Scientist: One tryptophan stands out in this site, beside a phenylalanine on a helix. Which protein is it, and what is set against it?

Colleague: It belongs to the DUF6922 domain-containing protein from Chloroflexota, and the binder is a nanobody. Structures and outcomes here are all computed, so experiments could show something different.
Target sequence: MDTHLPESAYKYFWDINPAELDVAAHPRYVIERLLEYGDFPELRWLFARFSREEIVGALKRSRTLTLRSANFWSQIFDVSHRQVKCLSKRFQQTQNRIWQR
Starting nanobody: QVQLVESGGGLVQAGGSLRLSCGASGTTLLFLYMGWYRQASGKQRELVASIMIGIGENYADSVKGRFTISRDNAKNTVYLQMNSLKPEDTAVYYCKAALRRRGGGYDYWGQGTQVTVSS

Backbone model:
Amino acid sequence: MDTHLPESAYKYFWDINPAELDVAAHPRYVIERLLEYGDFPELRWLFARFSREEIVGALKRSRTLTLRSANFWSQIFDVSHRQVKCLSKRFQQTQNRIWQR
Amino acid sequence: QVQLVESGGGLVQAGGSLRLSCGASGTTLLFLYMGWYRQASGKQRELVASIMIGIGENYADSVKGRFTISRDNAKNTVYLQMNSLKPEDTAVYYCKAALRRRGGGYDYWGQGTQVTVSS
């Protein structure tokens, strides 16, 4: 079971040293980043490394995915928008108030 | 423009088989996701089967062992082999495909093909 990111993914992890990231210790962070930015090679690795349940769980709880990404993946995984935090009306209304200042 | 066209629907007796096809035009890009959905009269659209790069095949419990999804990447086509058909499988079957794009992707739907299973 991989504990390190594939090298092709390093470019998406600009805020850390990706070669030193322990994937098992930070699953949600890795999943969210690759759902947002990953291309086919990184997505193939992601889907092989994590279960559907882990990936869907990160999707549902994410506070950092863009609306476009959250909408795309919720449709792909057949997850109700009501179950996805980024897509809820209440969450979007709260975020709009914060950012409009 | 990407267009999806389903074919292969029709009337069949219970226990019979049908093979649905969904061809894509308007792109040479490989789809990340291709899937079959169905909508029976008066009901919500539901996933039947899907196939995704990196994961493989996924099936609704109601069709496992009876339906098989497959794809031909050279033809940008997805198939649904439906065996041991039941009256409960009667529905309009829709093809869905998704391209991966920066920050998400784009979904496309076909117009649907009717499958009717007589008892």
């Amino acid at each position: 079971m991989d504990t390190h990111l594939p090298e092709s993914a390093y470019k998406y992890f600009w805020d850390i040293n990706p070669a030193e990231l322990d994937v098992a210790a930070h699953p949600r962070y890795v999943i969210e980043r690759l759902l947002e930015y990953g291309d086919f090679p990184e997505l193939r690795w992601l889907f092989a490394r994590f279960s559907r349940e882990e990936i869907v769980g990160a999707l549902k709880r994410s506070r950092t995915l863009t609306l476009r990404s959250a909408n795309f993946w919720s449709q792909i995984f057949d997850v109700s928008h009501r179950q996805v935090k980024c897509l809820s009306k209440r969450f979007q209304q709260t975020q709009n108030r914060i950012w409009q200042r | 423009q990407v267009q999806l066209v389903e074919s292969g629907g029709g009337l069949v007796q219970a226990g019979g088989s049908l093979r649905l096809s969904c061809g894509a035009s308007g792109t040479t890009l490989l789809f990340l996701y291709m899937g079959w959905y169905r909508q029976a009269s008066g009901k919500q659209r539901e996933l039947v089967a899907s196939i995704m790069i990196g994961i493989g095949e996924n099936y609704a419990d109601s069709v496992k062992g009876r339906f098989t999804i497959s794809r031909d990447n050279a033809k940008n086509t997805v198939y649904l082999q439906m065996n041991s058909l039941k009256p409960e499988d009667t529905a309009v079957y829709y093809c869905k495909a998704a391209l991966r794009r920066r920050g998400g992707g784009y979904d496309y739907w076909g117009q649907g093909t009717q499958v009717t299973v007589s008892s």

Scientist: So the tryptophan is the target's Trp73, next to Phe72. What does the starting design place on this surface?

Colleague: Mostly greasy side chains. In CDR1 and CDR2, the binder's Leu30, Leu32, Met52, Ile53 and Ile55 cover the target's Phe40, Phe47, Phe72, Trp73, Ile76 and Phe77 between them. In CDR3, Arg100 hydrogen-bonds to the target's backbone, and Tyr106 meets the target's Arg68.

Scientist: Take the L30P/N58K mutant first, with one replacement in CDR1 and one at the end of CDR2. How does it fare?

Colleague: It is superior by the score and becomes the working design. Pro30 still rests on the target's Phe40, as Leu30 does. Asn58 has no steady contact, while Lys58 lies near the target's Arg52, a like charge. The binder's Ile53 also gains Leu43 and Phe47. That extra greasy contact may help, but the two replacements can't be separated.

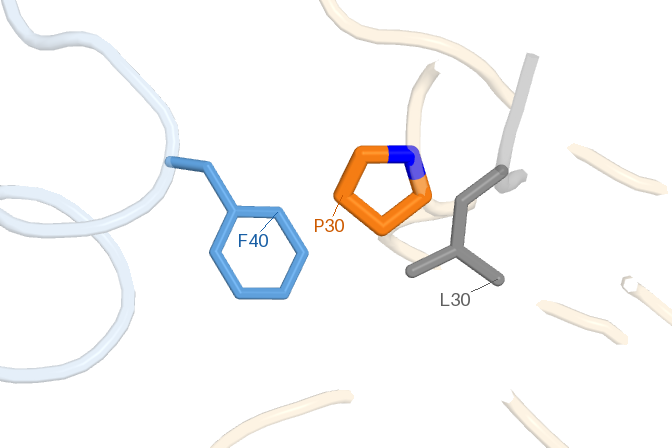
Close-up of L30P, with the old side chain in gray, the new one in orange and the target's Phe40 in blue. Each close-up shows one of several predicted models, with close polar atoms joined by dashes; some don't hold up in repeat predictions, and the text doesn't count them.

Scientist: Next, A98E/L99Y in CDR3. Ala98 sits against the target's Phe72, and Leu99 grazes it.

Colleague: This mutant is expected to hurt binding badly, so the working design stays. The model can't place the altered loop with confidence, which leaves no new contacts to read. A larger, charged Glu98 probably suits the aromatic Phe72 less well than a small alanine, though Tyr99 may share the blame.

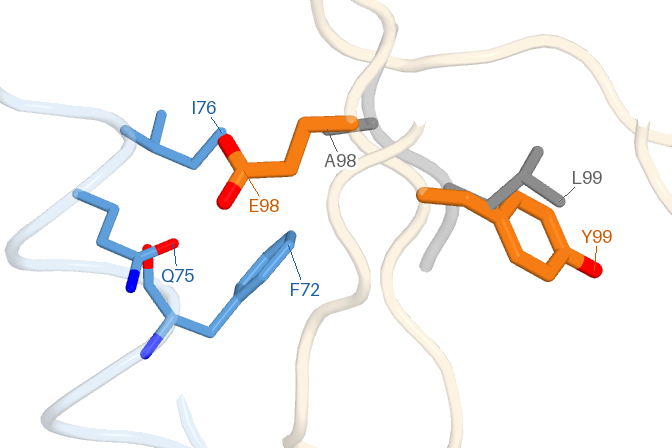
Close-up of A98E and L99Y, laid onto the earlier design's pose, with the target's Phe72, Gln75 and Ile76.

Scientist: And G105W, where a glycine lies lightly against the target's Arg68 and Phe72?

Colleague: It is far inferior by the score and is dropped. Again the model settles on no reliable placement. With a single replacement, the effect belongs to Trp105, and its bulk is the likely problem.

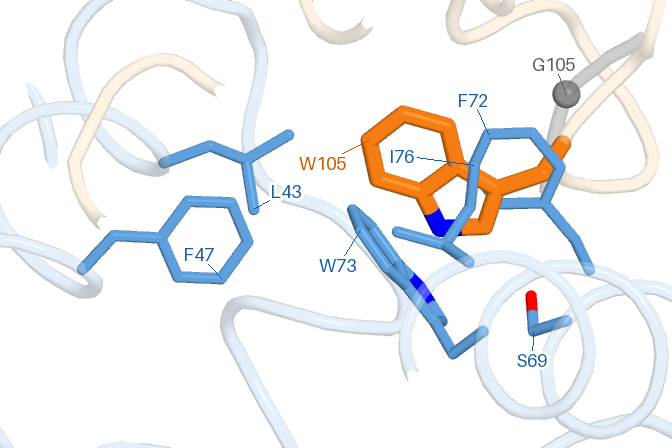
Close-up of G105W, laid onto the earlier design's pose, with the target's Leu43, Phe47, Ser69, Phe72, Trp73 and Ile76.

Scientist: What about F31W/R100F? Arg100's side chain now hydrogen-bonds to the backbone of the target's Leu35, Glu36 and Gly38.

Colleague: That mutant is predicted to diminish binding, and it isn't kept. Phe100 touches the target's Asp39 and Leu43 but loses all those hydrogen bonds, which a phenylalanine side chain can't make. Trp31 only brushes the target's Phe40, much as Phe31 does. A new salt bridge from the binder's Arg102 to the target's Asp39 doesn't make up the difference.

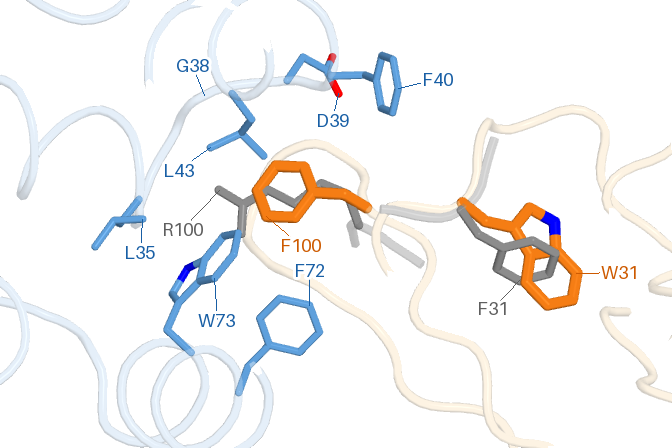
Close-up of R100F and F31W, with the target's Leu35, Gly38, Asp39, Phe40, Leu43, Phe72 and Trp73.

Scientist: Then Y33H/G105I, pairing CDR1 with CDR3. Tyr33 sits on the target's Ile76.

Colleague: By the score it is neither superior nor inferior, so the working design is unchanged. His33 keeps Ile76 and adds Phe72, while Ile105 covers the target's Phe72 and Trp73. Elsewhere, Leu32 loses Trp73, Met52 swaps Phe77 for Phe72 and Trp73, and Ile53 loses Leu43. Gains and losses seem to offset each other.

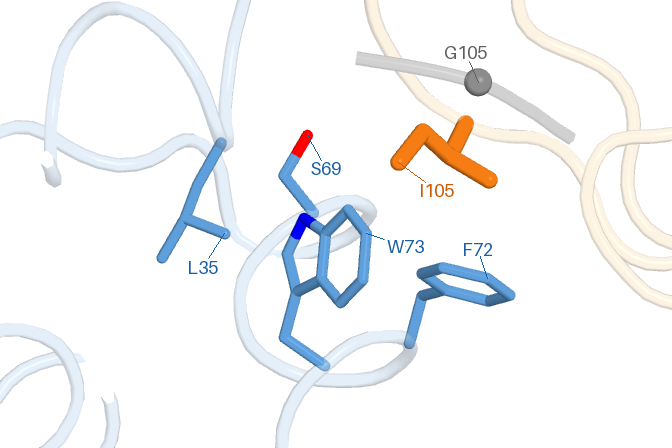
Close-up of G105I, with the old binder laid onto the new pose and the target's Leu35, Ser69, Phe72 and Trp73.

Scientist: Now G54E in CDR2, where the glycine skims the target's Arg44, Phe47 and Ala48?

Colleague: It is expected to hurt, and it is set aside. Glu54 does form a salt bridge with the target's Arg44 and reaches Phe40. Meanwhile Met52 loses Phe77, and Ile53 loses Leu43 and Arg44. The new charge pair may not repay that lost packing.

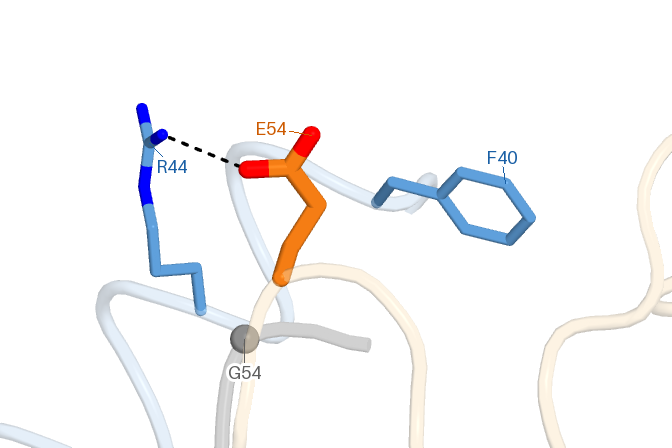
Close-up of G54E, with the old binder laid onto the new pose and the target's Phe40 and Arg44.

Scientist: How does P30D/R100Y do?

Colleague: It is inferior by the score, so both replacements are discarded. Asp30 stays on the target's Phe40 and gains a salt bridge with Arg44. Tyr100 reaches Phe40, Phe72 and Trp73 as well as Leu43, but of the three backbone partners it keeps only Gly38. Ile53 also loses Leu43 and Phe47. Fewer hydrogen bonds may be part of the cost, though the pair hides each share.

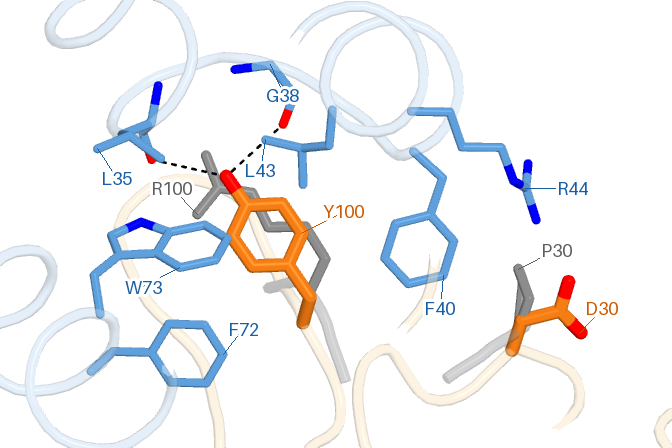
Close-up of R100Y and P30D, with the target's Leu35, Gly38, Phe40, Leu43, Arg44, Phe72 and Trp73.

Scientist: And R100K, which keeps a positive charge at that position?

Colleague: It is predicted to boost binding by a large margin, and it becomes the working design. Lys100 keeps the hydrogen bonds to the backbone of the target's Leu35, Glu36 and Gly38, stays on Leu43, and adds Phe72 and Trp73. The binder's Gly105 also gains a backbone hydrogen bond to Arg68. Lysine probably works here by joining a polar end to a long greasy stem.

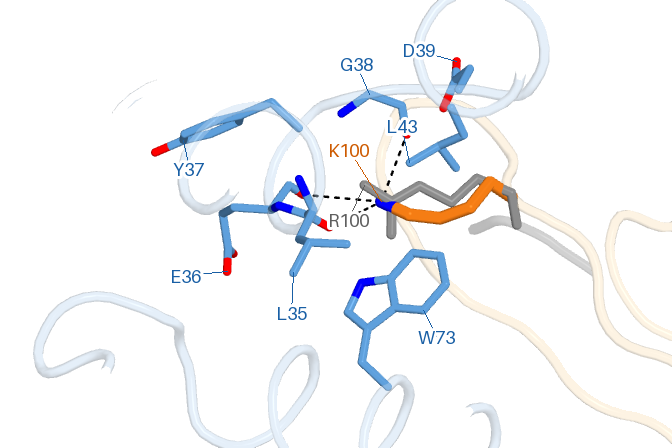
Close-up of R100K, with the target's Leu35, Glu36, Tyr37, Gly38, Asp39, Leu43 and Trp73.

Scientist: Next is Y106F, at the end of CDR3. Tyr106 lies loosely by the target's Arg68 and Phe72.

Colleague: This mutant is predicted to diminish binding, so Tyr106 stays. Phe106 still grazes Phe72 but no longer meets Arg68. Only a hydroxyl is removed, so that polar group may matter, even though its contact looks slight.

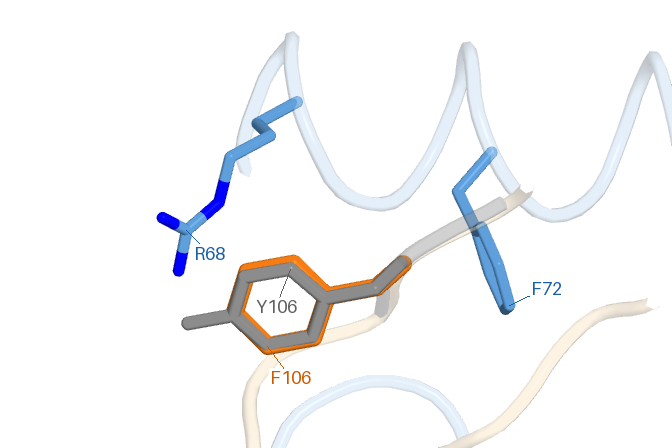
Close-up of Y106F, with the target's Arg68 and Phe72.

Scientist: What of F31S/Y33T, two replacements in CDR1?

Colleague: It is expected to hurt a great deal, and the working design stands. The model finds no dependable placement for it. Phe31 only grazes the target's Phe40, whereas Tyr33 rests firmly on Ile76. Swapping two aromatic rings for small polar side chains likely strips away greasy surface, but the shares can't be divided.

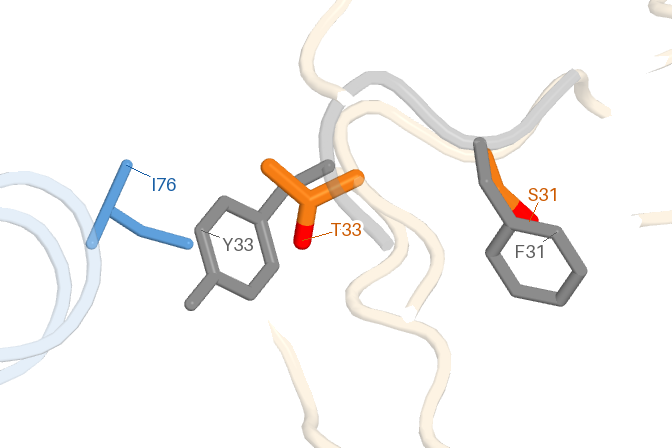
Close-up of Y33T and F31S, with the target's Ile76.

Scientist: I53H/G103S, then? Ile53 covers the target's Phe40, Leu43, Arg44 and Phe47, and Gly103 makes a backbone hydrogen bond to Asp39.

Colleague: Far inferior by the score, and not carried forward. This mutant has no trustworthy pose either. Histidine is more polar than isoleucine and probably suits that greasy patch poorly, but Ser103 could be just as responsible.

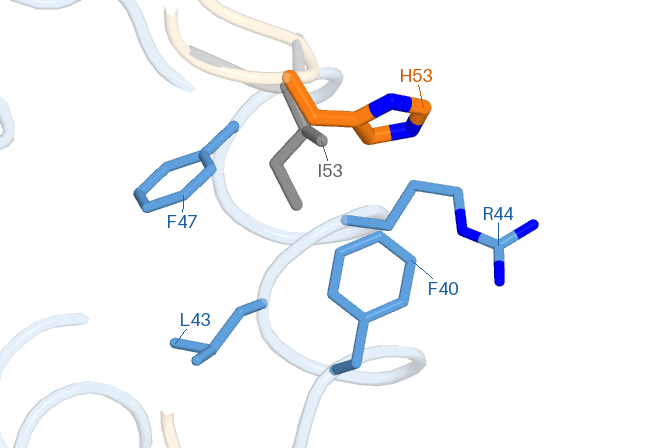
Close-up of I53H, with the target's Phe40, Leu43, Arg44 and Phe47.

Scientist: Does K96R/Y106H change the picture in CDR3?

Colleague: It is predicted to diminish binding, so neither replacement is kept. Arg96 touches the target's Gln75 and Ile76 lightly, where Lys96 touches only Gln75. His106 gains a hydrogen bond to Arg68. However, Lys100 loses its bond to Leu35's backbone and its packing on Phe72, and Arg102 loses a backbone hydrogen bond to Asp39. Those losses may outweigh the gain.

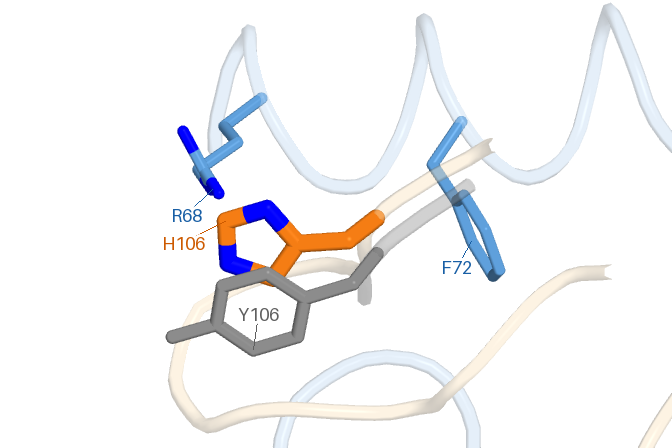
Close-up of Y106H, with the target's Arg68 and Phe72.

Scientist: And M52I/I55L, exchanging greasy side chains within CDR2?

Colleague: It is superior by the score and becomes the working design. Ile52 keeps all of Met52's partners, the target's Phe47, Ile76 and Phe77. Leu55 holds on to Phe47 and Phe77 and adds the target's Arg52 and Ile55. The wider greasy contact plausibly helps, though the replacements aren't tested apart.

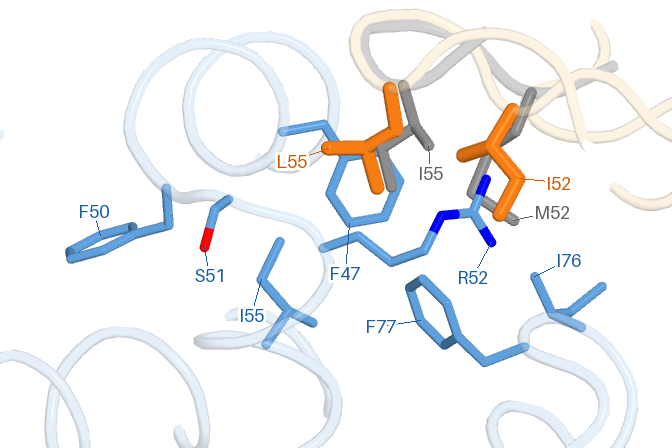
Close-up of I55L and M52I, with the target's Phe47, Phe50, Ser51, Arg52, Ile55, Ile76 and Phe77.

Scientist: How about P30R/G103A?

Colleague: It is expected to hurt badly, so it goes no further. Arg30 stays on the target's Phe40 but brings a like charge close to Arg44. Ala103 loses the backbone hydrogen bond to Asp39, as does Arg102, and Lys100 loses Leu35. Charge repulsion may contribute, but the pair leaves the cause open.

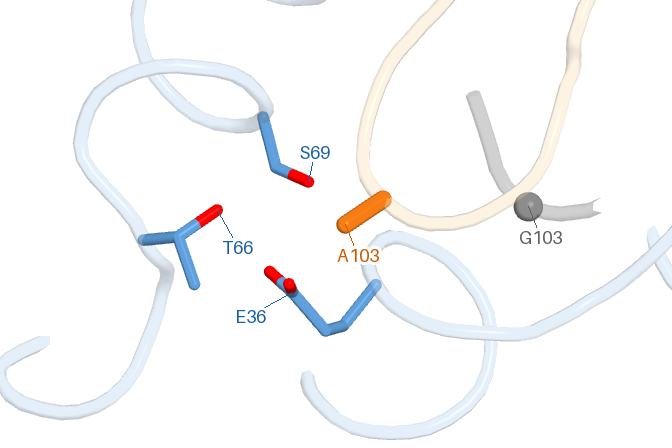
Close-up of G103A, with the old binder laid onto the new pose and the target's Glu36, Thr66 and Ser69.

Scientist: K58E/Y106Q next. Lys58 now has a salt bridge with the target's Asp78.

Colleague: It is far inferior by the score, and the working design stays. Glu58 pairs with the target's Arg52 instead, giving up Asp78. Gln106 grazes Phe72 but not Arg68. Lys100 loses Leu35 and Phe72, Arg102 loses Asp39, and a new backbone hydrogen bond from Gly104 to Ser69 doesn't compensate. A negative charge near Asp78 may be unfavorable, but Gln106 clouds the reading.

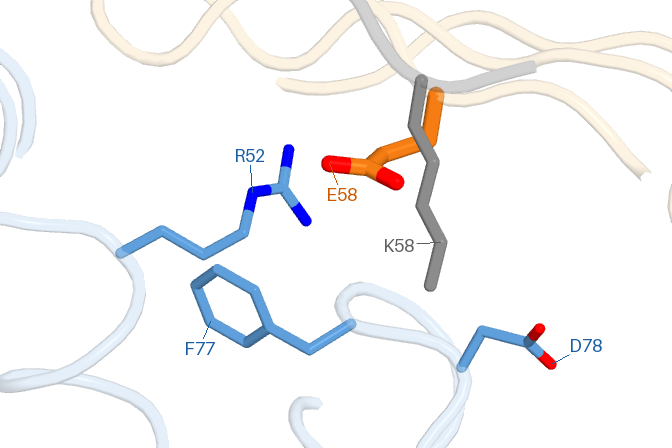
Close-up of K58E, with the target's Arg52, Phe77 and Asp78.

Scientist: What does Y106V do on its own?

Colleague: It is expected to hurt, and Tyr106 remains. Val106 touches only Phe72, and the same contacts of Lys100 and Arg102 disappear. Gly103 gains a backbone hydrogen bond to Arg68. Valine has neither the ring nor the hydroxyl of tyrosine, which may be why it falls short.

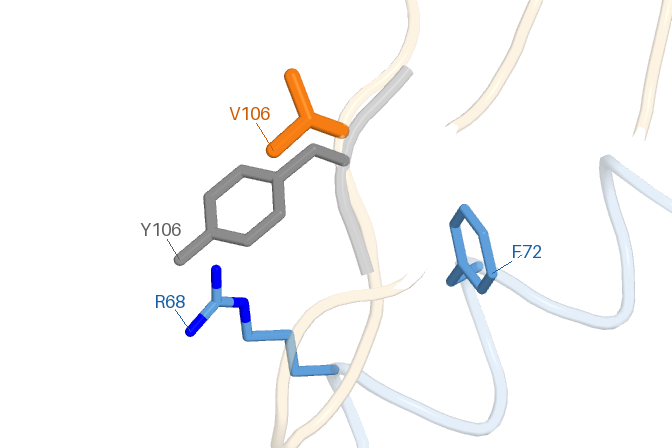
Close-up of Y106V, with the target's Arg68 and Phe72.

Scientist: And G54D/R101H?

Colleague: That mutant is predicted to diminish binding and is not adopted. Asp54 forms a salt bridge with the target's Arg44 and packs against Phe47. His101 loses Arg101's light touch on Asp39, and Lys100 and Arg102 again lose those contacts. The new salt bridge apparently doesn't cover the losses.

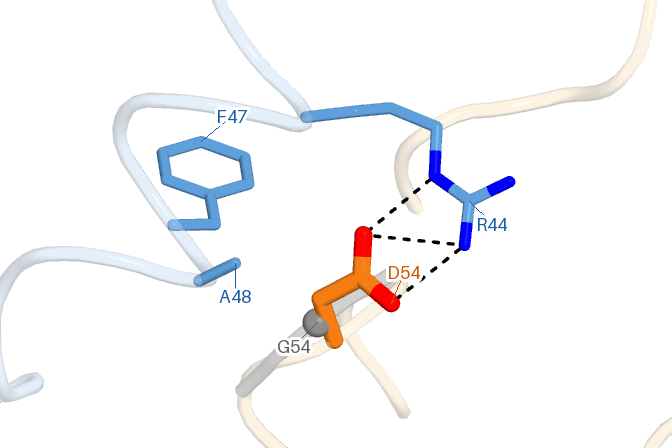
Close-up of G54D, with the target's Arg44, Phe47 and Ala48.

Scientist: G54E comes up again, now in the current working design. Does the background matter?

Colleague: It seems to: here G54E is predicted to boost binding, and it enters the working design. Glu54 packs on the target's Arg44, Phe47 and Ala48, where Gly54 only skims Phe47. This time no neighboring contact is lost, which may explain the change from the earlier attempt.

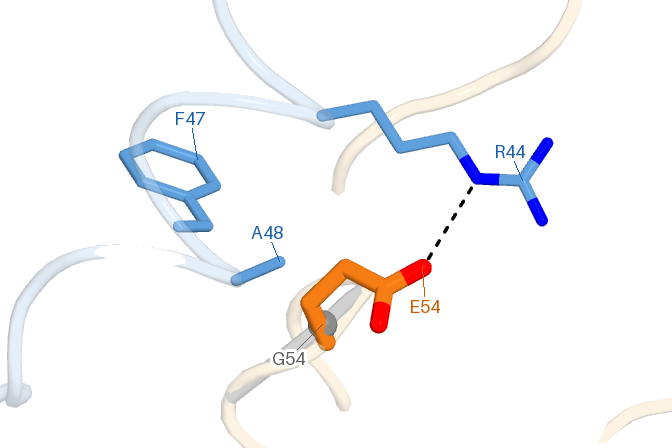
Close-up of G54E in the later working design, with the target's Arg44, Phe47 and Ala48.

Scientist: Then E54S, at the same position?

Colleague: It makes no real difference by the score, so Glu54 stays. Ser54 hydrogen-bonds to Arg44's backbone and keeps Phe47 and Ala48, while Ile53 loses Phe47. One gain and one loss may roughly cancel.

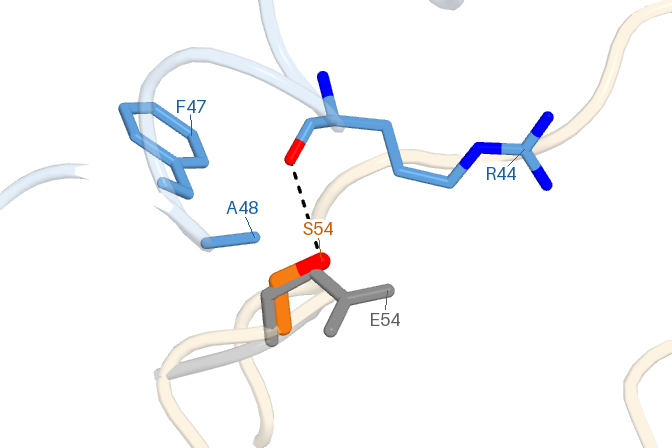
Close-up of E54S, with the target's Arg44, Phe47 and Ala48.

Scientist: Which design is best overall?

Colleague: The working design with Glu54, which is far superior to the start by the score. It carries L30P, M52I, G54E, I55L, N58K and R100K.
Best design: QVQLVESGGGLVQAGGSLRLSCGASGTTLPFLYMGWYRQASGKQRELVASIIIELGEKYADSVKGRFTISRDNAKNTVYLQMNSLKPEDTAVYYCKAALKRRGGGYDYWGQGTQVTVSS

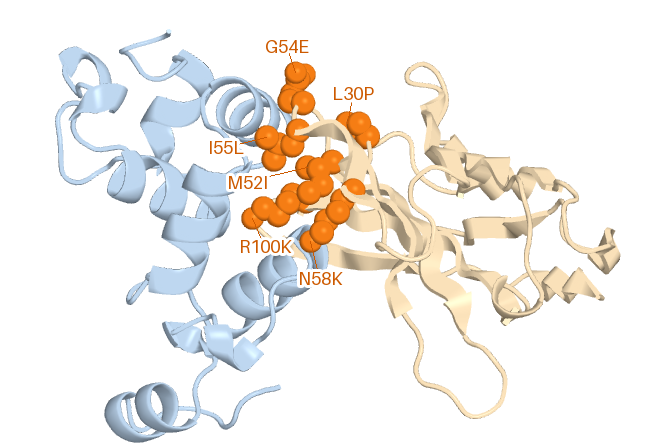
The whole final complex, with the target in pale blue, the binder in pale orange and the side chains that differ from the start as orange spheres.

Scientist: So what does this target want from a binder?

Colleague: The predictions favor a greasy CDR2 face, with Ile52, Ile53 and Leu55 over the target's Phe40, Phe47, Ile76 and Phe77. In CDR1, Pro30 and Leu32 suit Phe40, and position 33 seems to want an aromatic: histidine matches tyrosine in a pair, while threonine appears only in a poor one.

Scientist: And the polar positions?

Colleague: Position 100 matters most clearly. Lysine reaches the target's backbone and its Phe72–Trp73 pair together, and it beats arginine on its own. Phenylalanine and tyrosine do worse there, though always alongside another replacement. Lys58 suits Asp78. Position 54 accepts glutamate or serine in the final setting, but an acid there can fail if neighboring contacts slip.

Scientist: What should a designer avoid?

Colleague: Avoid trimming Tyr106, since phenylalanine and valine each cost predicted binding by themselves. Avoid tryptophan at Gly105. Be wary of changing Ala98 or Gly103, or of putting a positive charge at position 30 near Arg44; those warnings come only from paired replacements, so they are weaker.